# Designing a minibinder for a stress-response A/B barrel protein

The target is a stress-response A/B barrel domain-containing protein from the DPANN group, possibly just one domain of it.

Target sequence: MYIHIALFKWKQNVTTAQIKKTLQSIKKLKTKIKGVTSIYCGKNVHKMAKGFTHGAVIIAENKSALTSYRKHVDHIQIAETVIATTKDGLGFDFEDSQI

Starting binder: GKSRARIEALVQSFFAIASKSKDKATRALVRKRRRKMRRKARAGKLSARETLRALRLYLAEIYDVSGNRKLARKLLAVVEAVRRAVDDDDDDDD

Predicted complex (target, then binder):
């Protein structure tokens, strides 16, 4: 099981409506990608947010499903929007395994 | 035509900018994608729209590998200029 975490720090002029639209677009990819089992998006409610106010978690069966997610035309559009609307971002990918 | 020449110049700008990345993994990715695009262009397998589609994918890949937002914004500006030039090329084909 592979997990992709994306954290977002938005530019000052980005509205709540723009943020919601972007997160909703990410969630819609669940139904479009074989092997993506879950997508969760939400507002960060932790005090130690360091300005990362929102996040997305994508859960996939394998690495190939995450590759398909990243290459999807709708994801390419989302990536372009994120590049234009965020001042910082954090990506964190891991395989769910015992450490 | 003028649109094709502009698209070619913009493609060169994309790779010139991306090749200046200080991140080794990013430079390796950029080198591989530049070679792939050159091979397709020589084989006559790259329409204006296919060129745009490829650069949009490469922008997303470069951002994913590098995490470099400043670089990604510069490349996005080039992709948008390519999109405009592709739209002009479609009009010329009509």
């Amino acid at each position: 099981m592979y997990i992709h975490i994306a954290l977002f720090k938005w530019k000052q002029n980005v509205t709540t409506a723009q943020i919601k639209k972007t997160l909703q677009s990410i969630k819609k990819l669940k139904t479009k990608i074989k092997g993506v089992t879950s997508i969760y998006c939400g507002k960060n409610v932790h005090k130690m947010a360091k300005g990362f106010t929102h996040g997305a978690v994508i859960i996939a069966e394998n690495k190939s499903a995450l590759t398909s997610y990243r290459k999807h035309v709708d994801h390419i559009q989302i990536a372009e929007t994120v590049i234009a609307t965020t001042k910082d971002g954090l990506g964190f990918d891991f395989e769910d395994s015992q450490i | 035509g003028k649109s094709r020449a502009r698209i070619e110049a913009l493609v060169q700008s994309f790779f010139a900018i991306a090749s200046k990345s200080k991140d080794k993994a990013t430079r390796a990715l950029v080198r591989k994608r530049r070679r792939k695009m050159r091979r397709k262009a020589r084989a006559g397998k790259l329409s204006a729209r296919e060129t745009l589609r490829a650069l949009r994918l490469y922008l997303a890949e470069i951002y994913d590998v590098s995490g470099n937002r400043k670089l990604a914004r510069k490349l996005l500006a080039v992709v948008e200029a390519v999109r405009r030039a592709v739209d002009d090329d479609d009009d010329d084909d009509d």

Every structure and outcome here is a computed prediction, not a measurement.

## Round 1

Problem: How does the starting binder fare with R56→Y + R73→K?

Solution: It ranks far worse. Originally, binder R56 in helix 3 lies against target I76, hydrogen-bonds to Q77 and forms a salt bridge with E80, while binder R73 in helix 4 hydrogen-bonds to the target's T86 backbone. Tyrosine removes a positive charge and lysine offers fewer hydrogen-bond donors, but the variant cannot be placed reliably on the target, so the cause stays open.

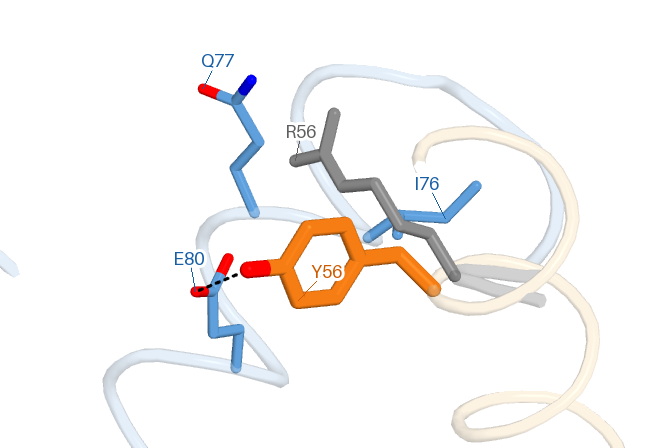
R56→Y near target I76, Q77 and E80, with the old side chain gray, the new one orange and target residues blue. Each close-up shows one of several predicted models, with close polar atoms joined by dashes; the text goes by what most predictions agree on, which may be fewer bonds.

## Round 2

Problem: What do R69→L + L76→W do in binder helix 4?

Solution: They are predicted to be tolerated, and the start remains the running best. Binder R69 hydrogen-bonds to target T86 and rests along K87 and D88. Leucine gives up the hydrogen bonds but keeps the latter contacts and reaches I83. Tryptophan covers target E80, I83 and A84, as L76 does. Nonpolar contact may make up for the lost bonds.

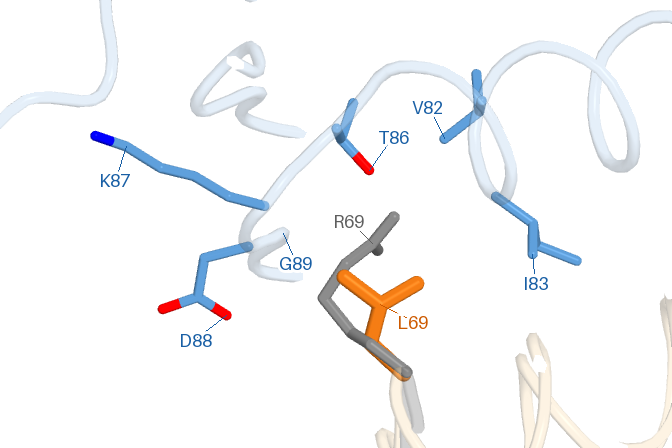
R69→L beside target I83, T86, K87 and D88.

## Round 3

Problem: What about R69→N + L76→F at the same positions?

Solution: This pair is inferior by the score. The short asparagine reaches only target D88, and phenylalanine loses A84. Binder Y63 picks up target V82, but the reduced coverage by helix 4 probably matters more.

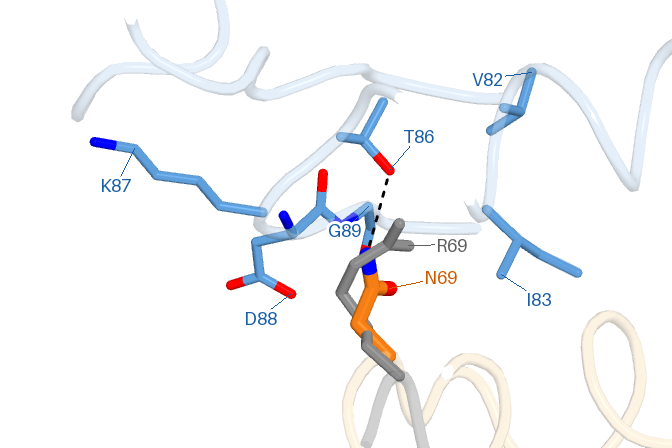
R69→N beside the target stretch from T86 to G89.

## Round 4

Problem: How does binder helix 3 take R56→M + L57→Q?

Solution: The pair is predicted to impair binding. Methionine only grazes target I76, Q77 and E80, and cannot make arginine's salt bridge. Glutamine keeps L57's contact with target I76 but loses K71. Either loss could contribute.

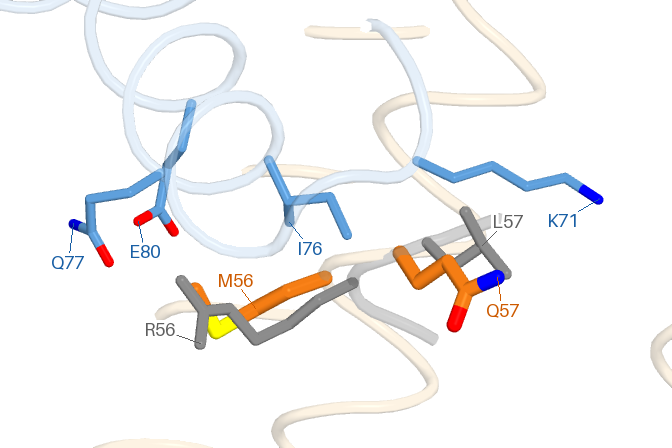
R56→M + L57→Q with target K71, I76, Q77 and E80.

## Round 5

Problem: Does I62→L in binder helix 3 make a difference?

Solution: The ranking is essentially unchanged, so the start stays. Neither side chain makes lasting contact with the target, and the two are alike in size and hydrophobicity.

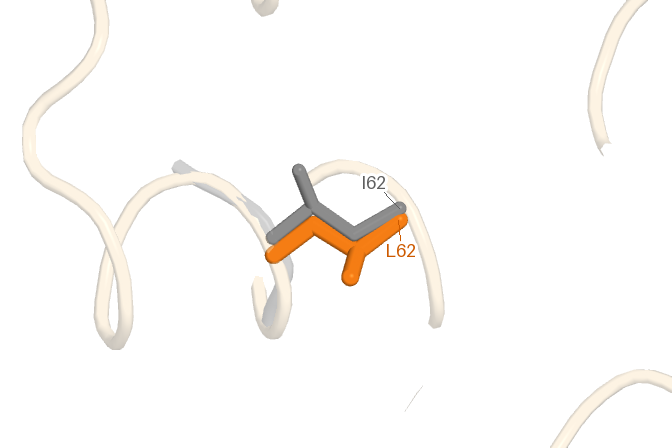
I62→L, with no target residue near enough to draw.

## Round 6

Problem: What follows from R56→K + L76→M?

Solution: The binder is far less likely to bind, by the model. Methionine keeps leucine's partners, target E80, I83 and A84. Lysine still touches target E80, but the salt bridge, the Q77 hydrogen bond and the I76 contact all disappear. This suggests that position 56 needs arginine's reach and broad guanidinium group as well as its charge, though methionine may share the blame.

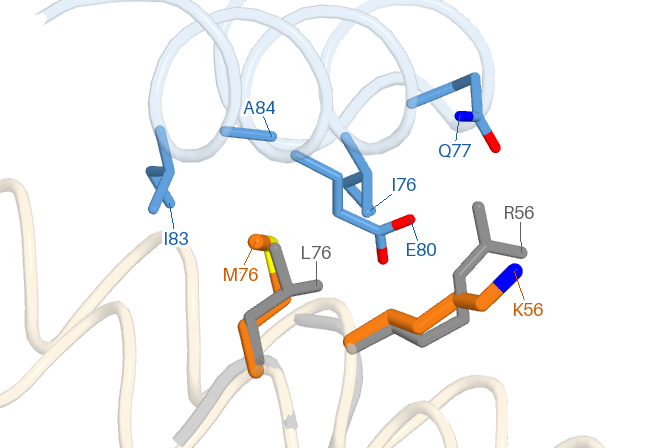
R56→K + L76→M facing target I76, Q77, E80, I83 and A84.

## Round 7

Problem: Where do L59→Y + R73→Y leave the design?

Solution: They are predicted to be severely damaging. In the running best, binder L59 sits against target I83 and binder R73 bonds to the T86 backbone. Stiff rings may fit these sites poorly, but with no trustworthy binding arrangement, the contacts cannot tell us.

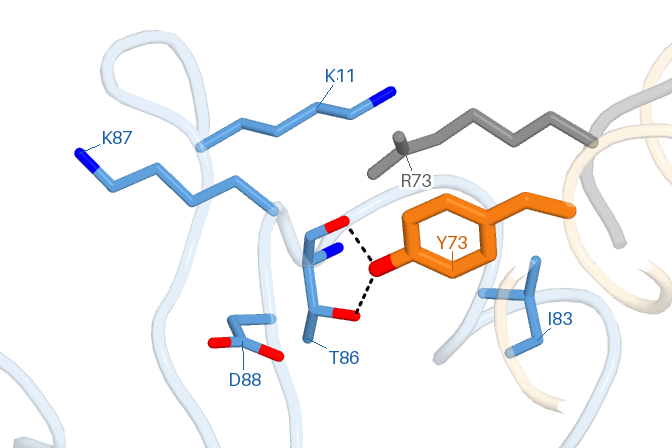
R73→Y near target K11, I83, T86, K87 and D88.

## Round 8

Problem: How do R56→F + R69→A compare with the running best?

Solution: They rank much worse, and the model finds no convincing placement. Neither new side chain can reproduce the arginines' polar bonds, to target Q77 and E80 from position 56 and to T86 from position 69. Since binder R69 is replaceable in round 2, position 56 is the likelier culprit, although alanine may also be too small.

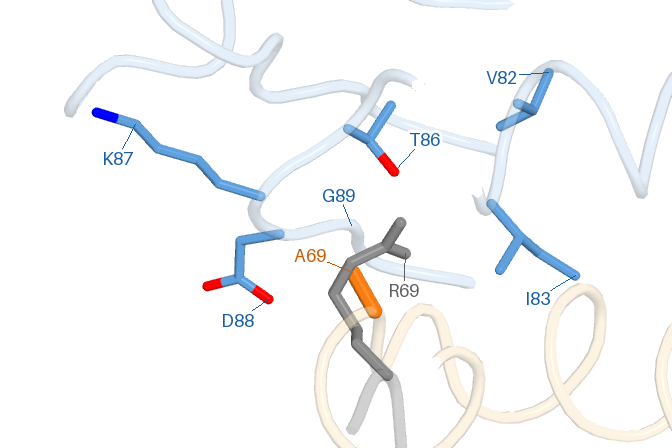
R69→A beside target I83, T86, K87 and D88.

## Round 9

Problem: What is the effect of Q12→E + R69→F?

Solution: The pair is level by the score and is not kept. Binder position 12, in helix 1, has no consistent target contact in either form. Phenylalanine loses the hydrogen bonds to target T86 and lies against D88 and G89, where its flat ring may compensate.

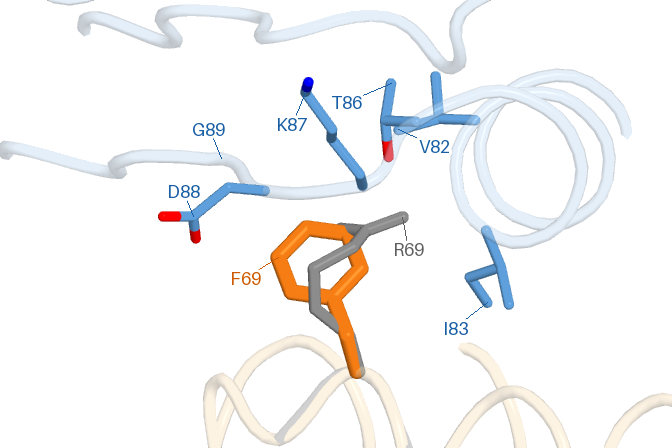
R69→F near target T86, D88 and G89.

## Round 10

Problem: And if the pairing is K2→P + R69→F?

Solution: This is predicted to be tolerated, without displacing the start. Binder position 2, at the beginning of helix 1, stays clear of the target. The ring again meets target D88 and G89, and now T86 too. Position 69 apparently can do without hydrogen bonds if it offers enough surface.

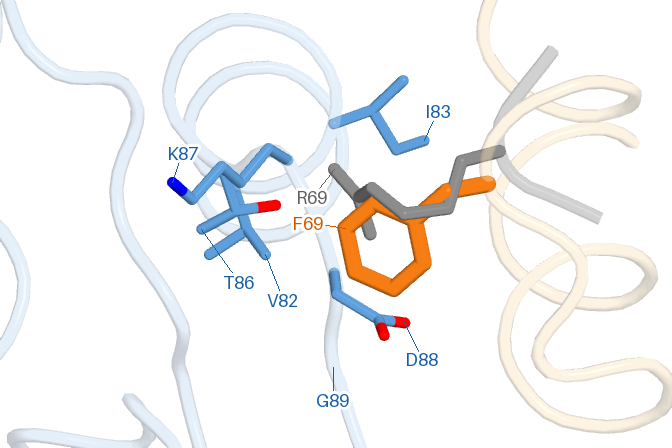
R69→F alongside the target stretch from T86 to G89.

## Round 11

Problem: What happens with A72→F + R73→D in binder helix 4?

Solution: They are predicted to impair binding greatly. Binder A72 nestles against target I83, where a ring might be crowded. Aspartate would remove the like-charge pairing of binder R73 with target K11, but cannot donate its hydrogen bond to the T86 backbone. The modelled complex is too uncertain to test either idea.

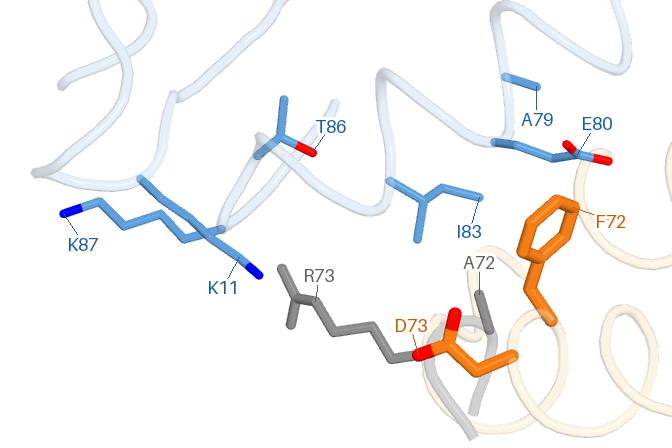
A72→F + R73→D near target K11, I83 and T86.

## Round 12

Problem: What does A60→V alone do in binder helix 3?

Solution: It is predicted to be advantageous and becomes the running best. Alanine only brushes target A79, whereas valine settles against target I76. Its extra methyl groups probably fill spare room beside this hydrophobic side chain, and no other change competes for the credit.

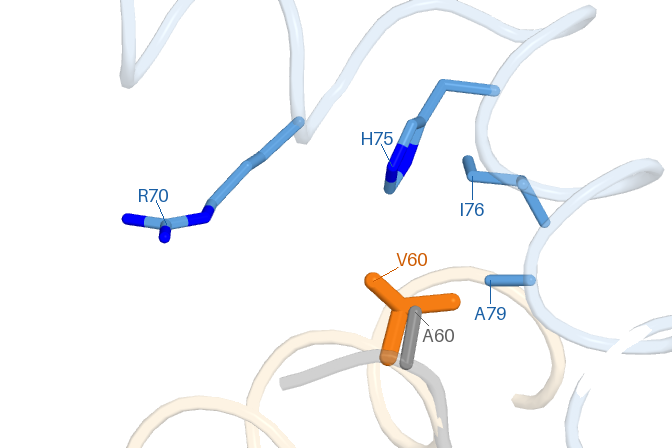
A60→V with target R70, H75, I76 and A79.

## Round 13

Problem: On the binder carrying V60, how do V11→G + E80→N fare?

Solution: The pair is superior by the score and is carried forward. Neither position touches the target steadily before or after, so contacts do not explain the gain. Binder E80 lies near the target's own E80 in the starting design, and removing its charge might ease repulsion, but the glycine's effect cannot be separated out.

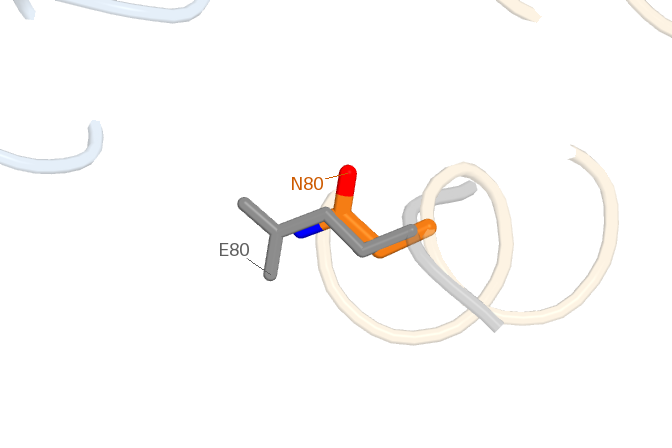
E80→N, with no target residue close enough to draw.

## Round 14

Problem: What does L76→S do to the running best?

Solution: It ranks worse. Binder L76 spans target E80, I83 and A84, while the small, polar serine scarcely reaches I83. As the only change, it is good evidence that this position needs a substantial side chain.

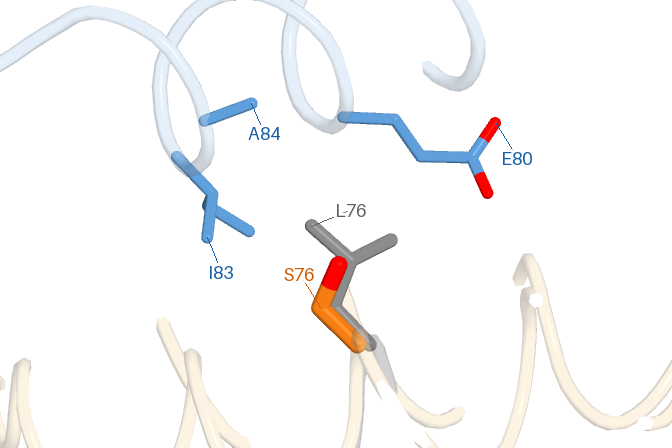
L76→S opposite target E80, I83 and A84.

## Round 15

Problem: How does the binder respond to Y63→Q + L76→V?

Solution: It is much less likely to bind, by the model. Glutamine keeps tyrosine's contact with target I83, but valine retains only I83, losing E80 and A84. Binder L59 gains target E80, while binder R56 loses its hydrogen bond to Q77. Shortening position 76 probably hurts again, and a polar glutamine beside target I83 may add to the cost.

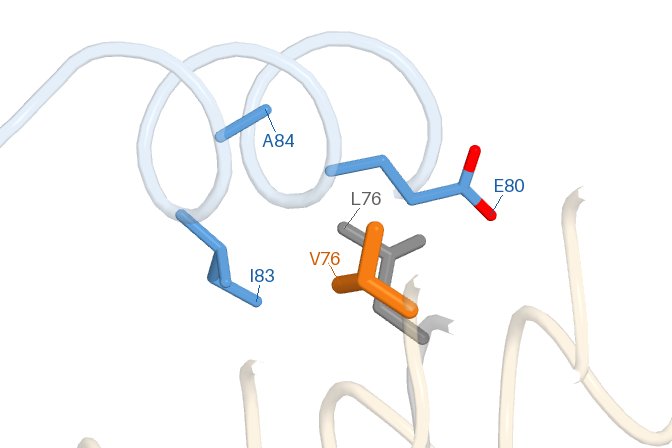
L76→V opposite target E80, I83 and A84.

## Round 16

Problem: What comes of Y63→L + A72→D?

Solution: The pair is predicted to improve binding and is kept. Leucine holds on to target I83 and adds A79, a good chemical match for both. Aspartate touches I83, as alanine does. Binder R69 and R73 also come against target I83, although R69 loses its packing and backbone bond with T86, and binder L57 loses I76. Closer packing around I83 may explain the gain, but neither change is tested alone.

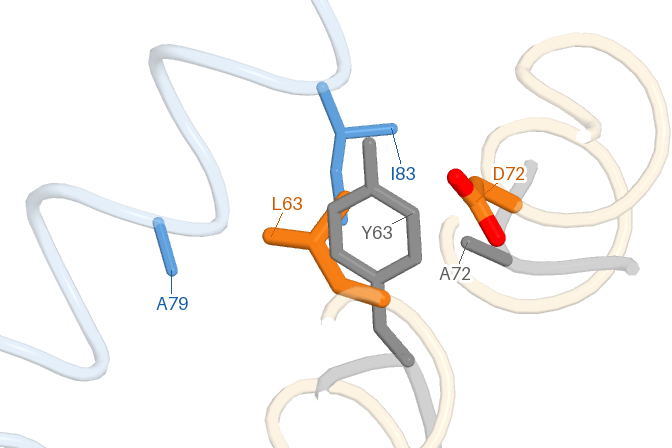
Y63→L + A72→D beside target A79 and I83.

## The overall best

The best design carries V11→G + A60→V + Y63→L + A72→D + E80→N. It ranks far better than the start, with a confidently predicted interface.

Final binder: GKSRARIEALGQSFFAIASKSKDKATRALVRKRRRKMRRKARAGKLSARETLRALRLYLVEILDVSGNRKLDRKLLAVVNAVRRAVDDDDDDDD

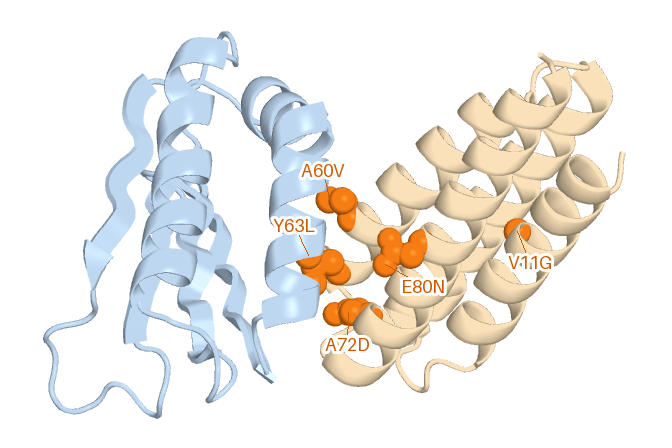
The final complex, with the target pale blue, the binder pale orange and side chains that differ from the start as orange spheres.

## What this target wants

The predictions favor hydrophobic cover from binder helices 3 and 4 over target I76, A79, I83 and A84. Binder L59, V60, L63 and L76 supply it, with D72 also against I83. Position 76 needs reach: leucine serves and tryptophan is tolerated alongside L69, while the serine and valine variants rank worse.

Around that patch, the predictions favor arginine at binder position 56, bonded to target Q77 and E80, and at 73, bonded to the target backbone at I83 and T86. Every variant replacing either ranks worse, though always with a second change. Binder D64 and R83, neither of them varied, form salt bridges with target R70 and E80 respectively, and binder L57 rests on target K71. Position 69 accepts arginine, leucine or phenylalanine near target D88.

The model suggests avoiding replacement of binder R56 or R73 and small side chains at 76. More tentatively, it disfavors short side chains at 69 and aromatic rings at 59 or 72.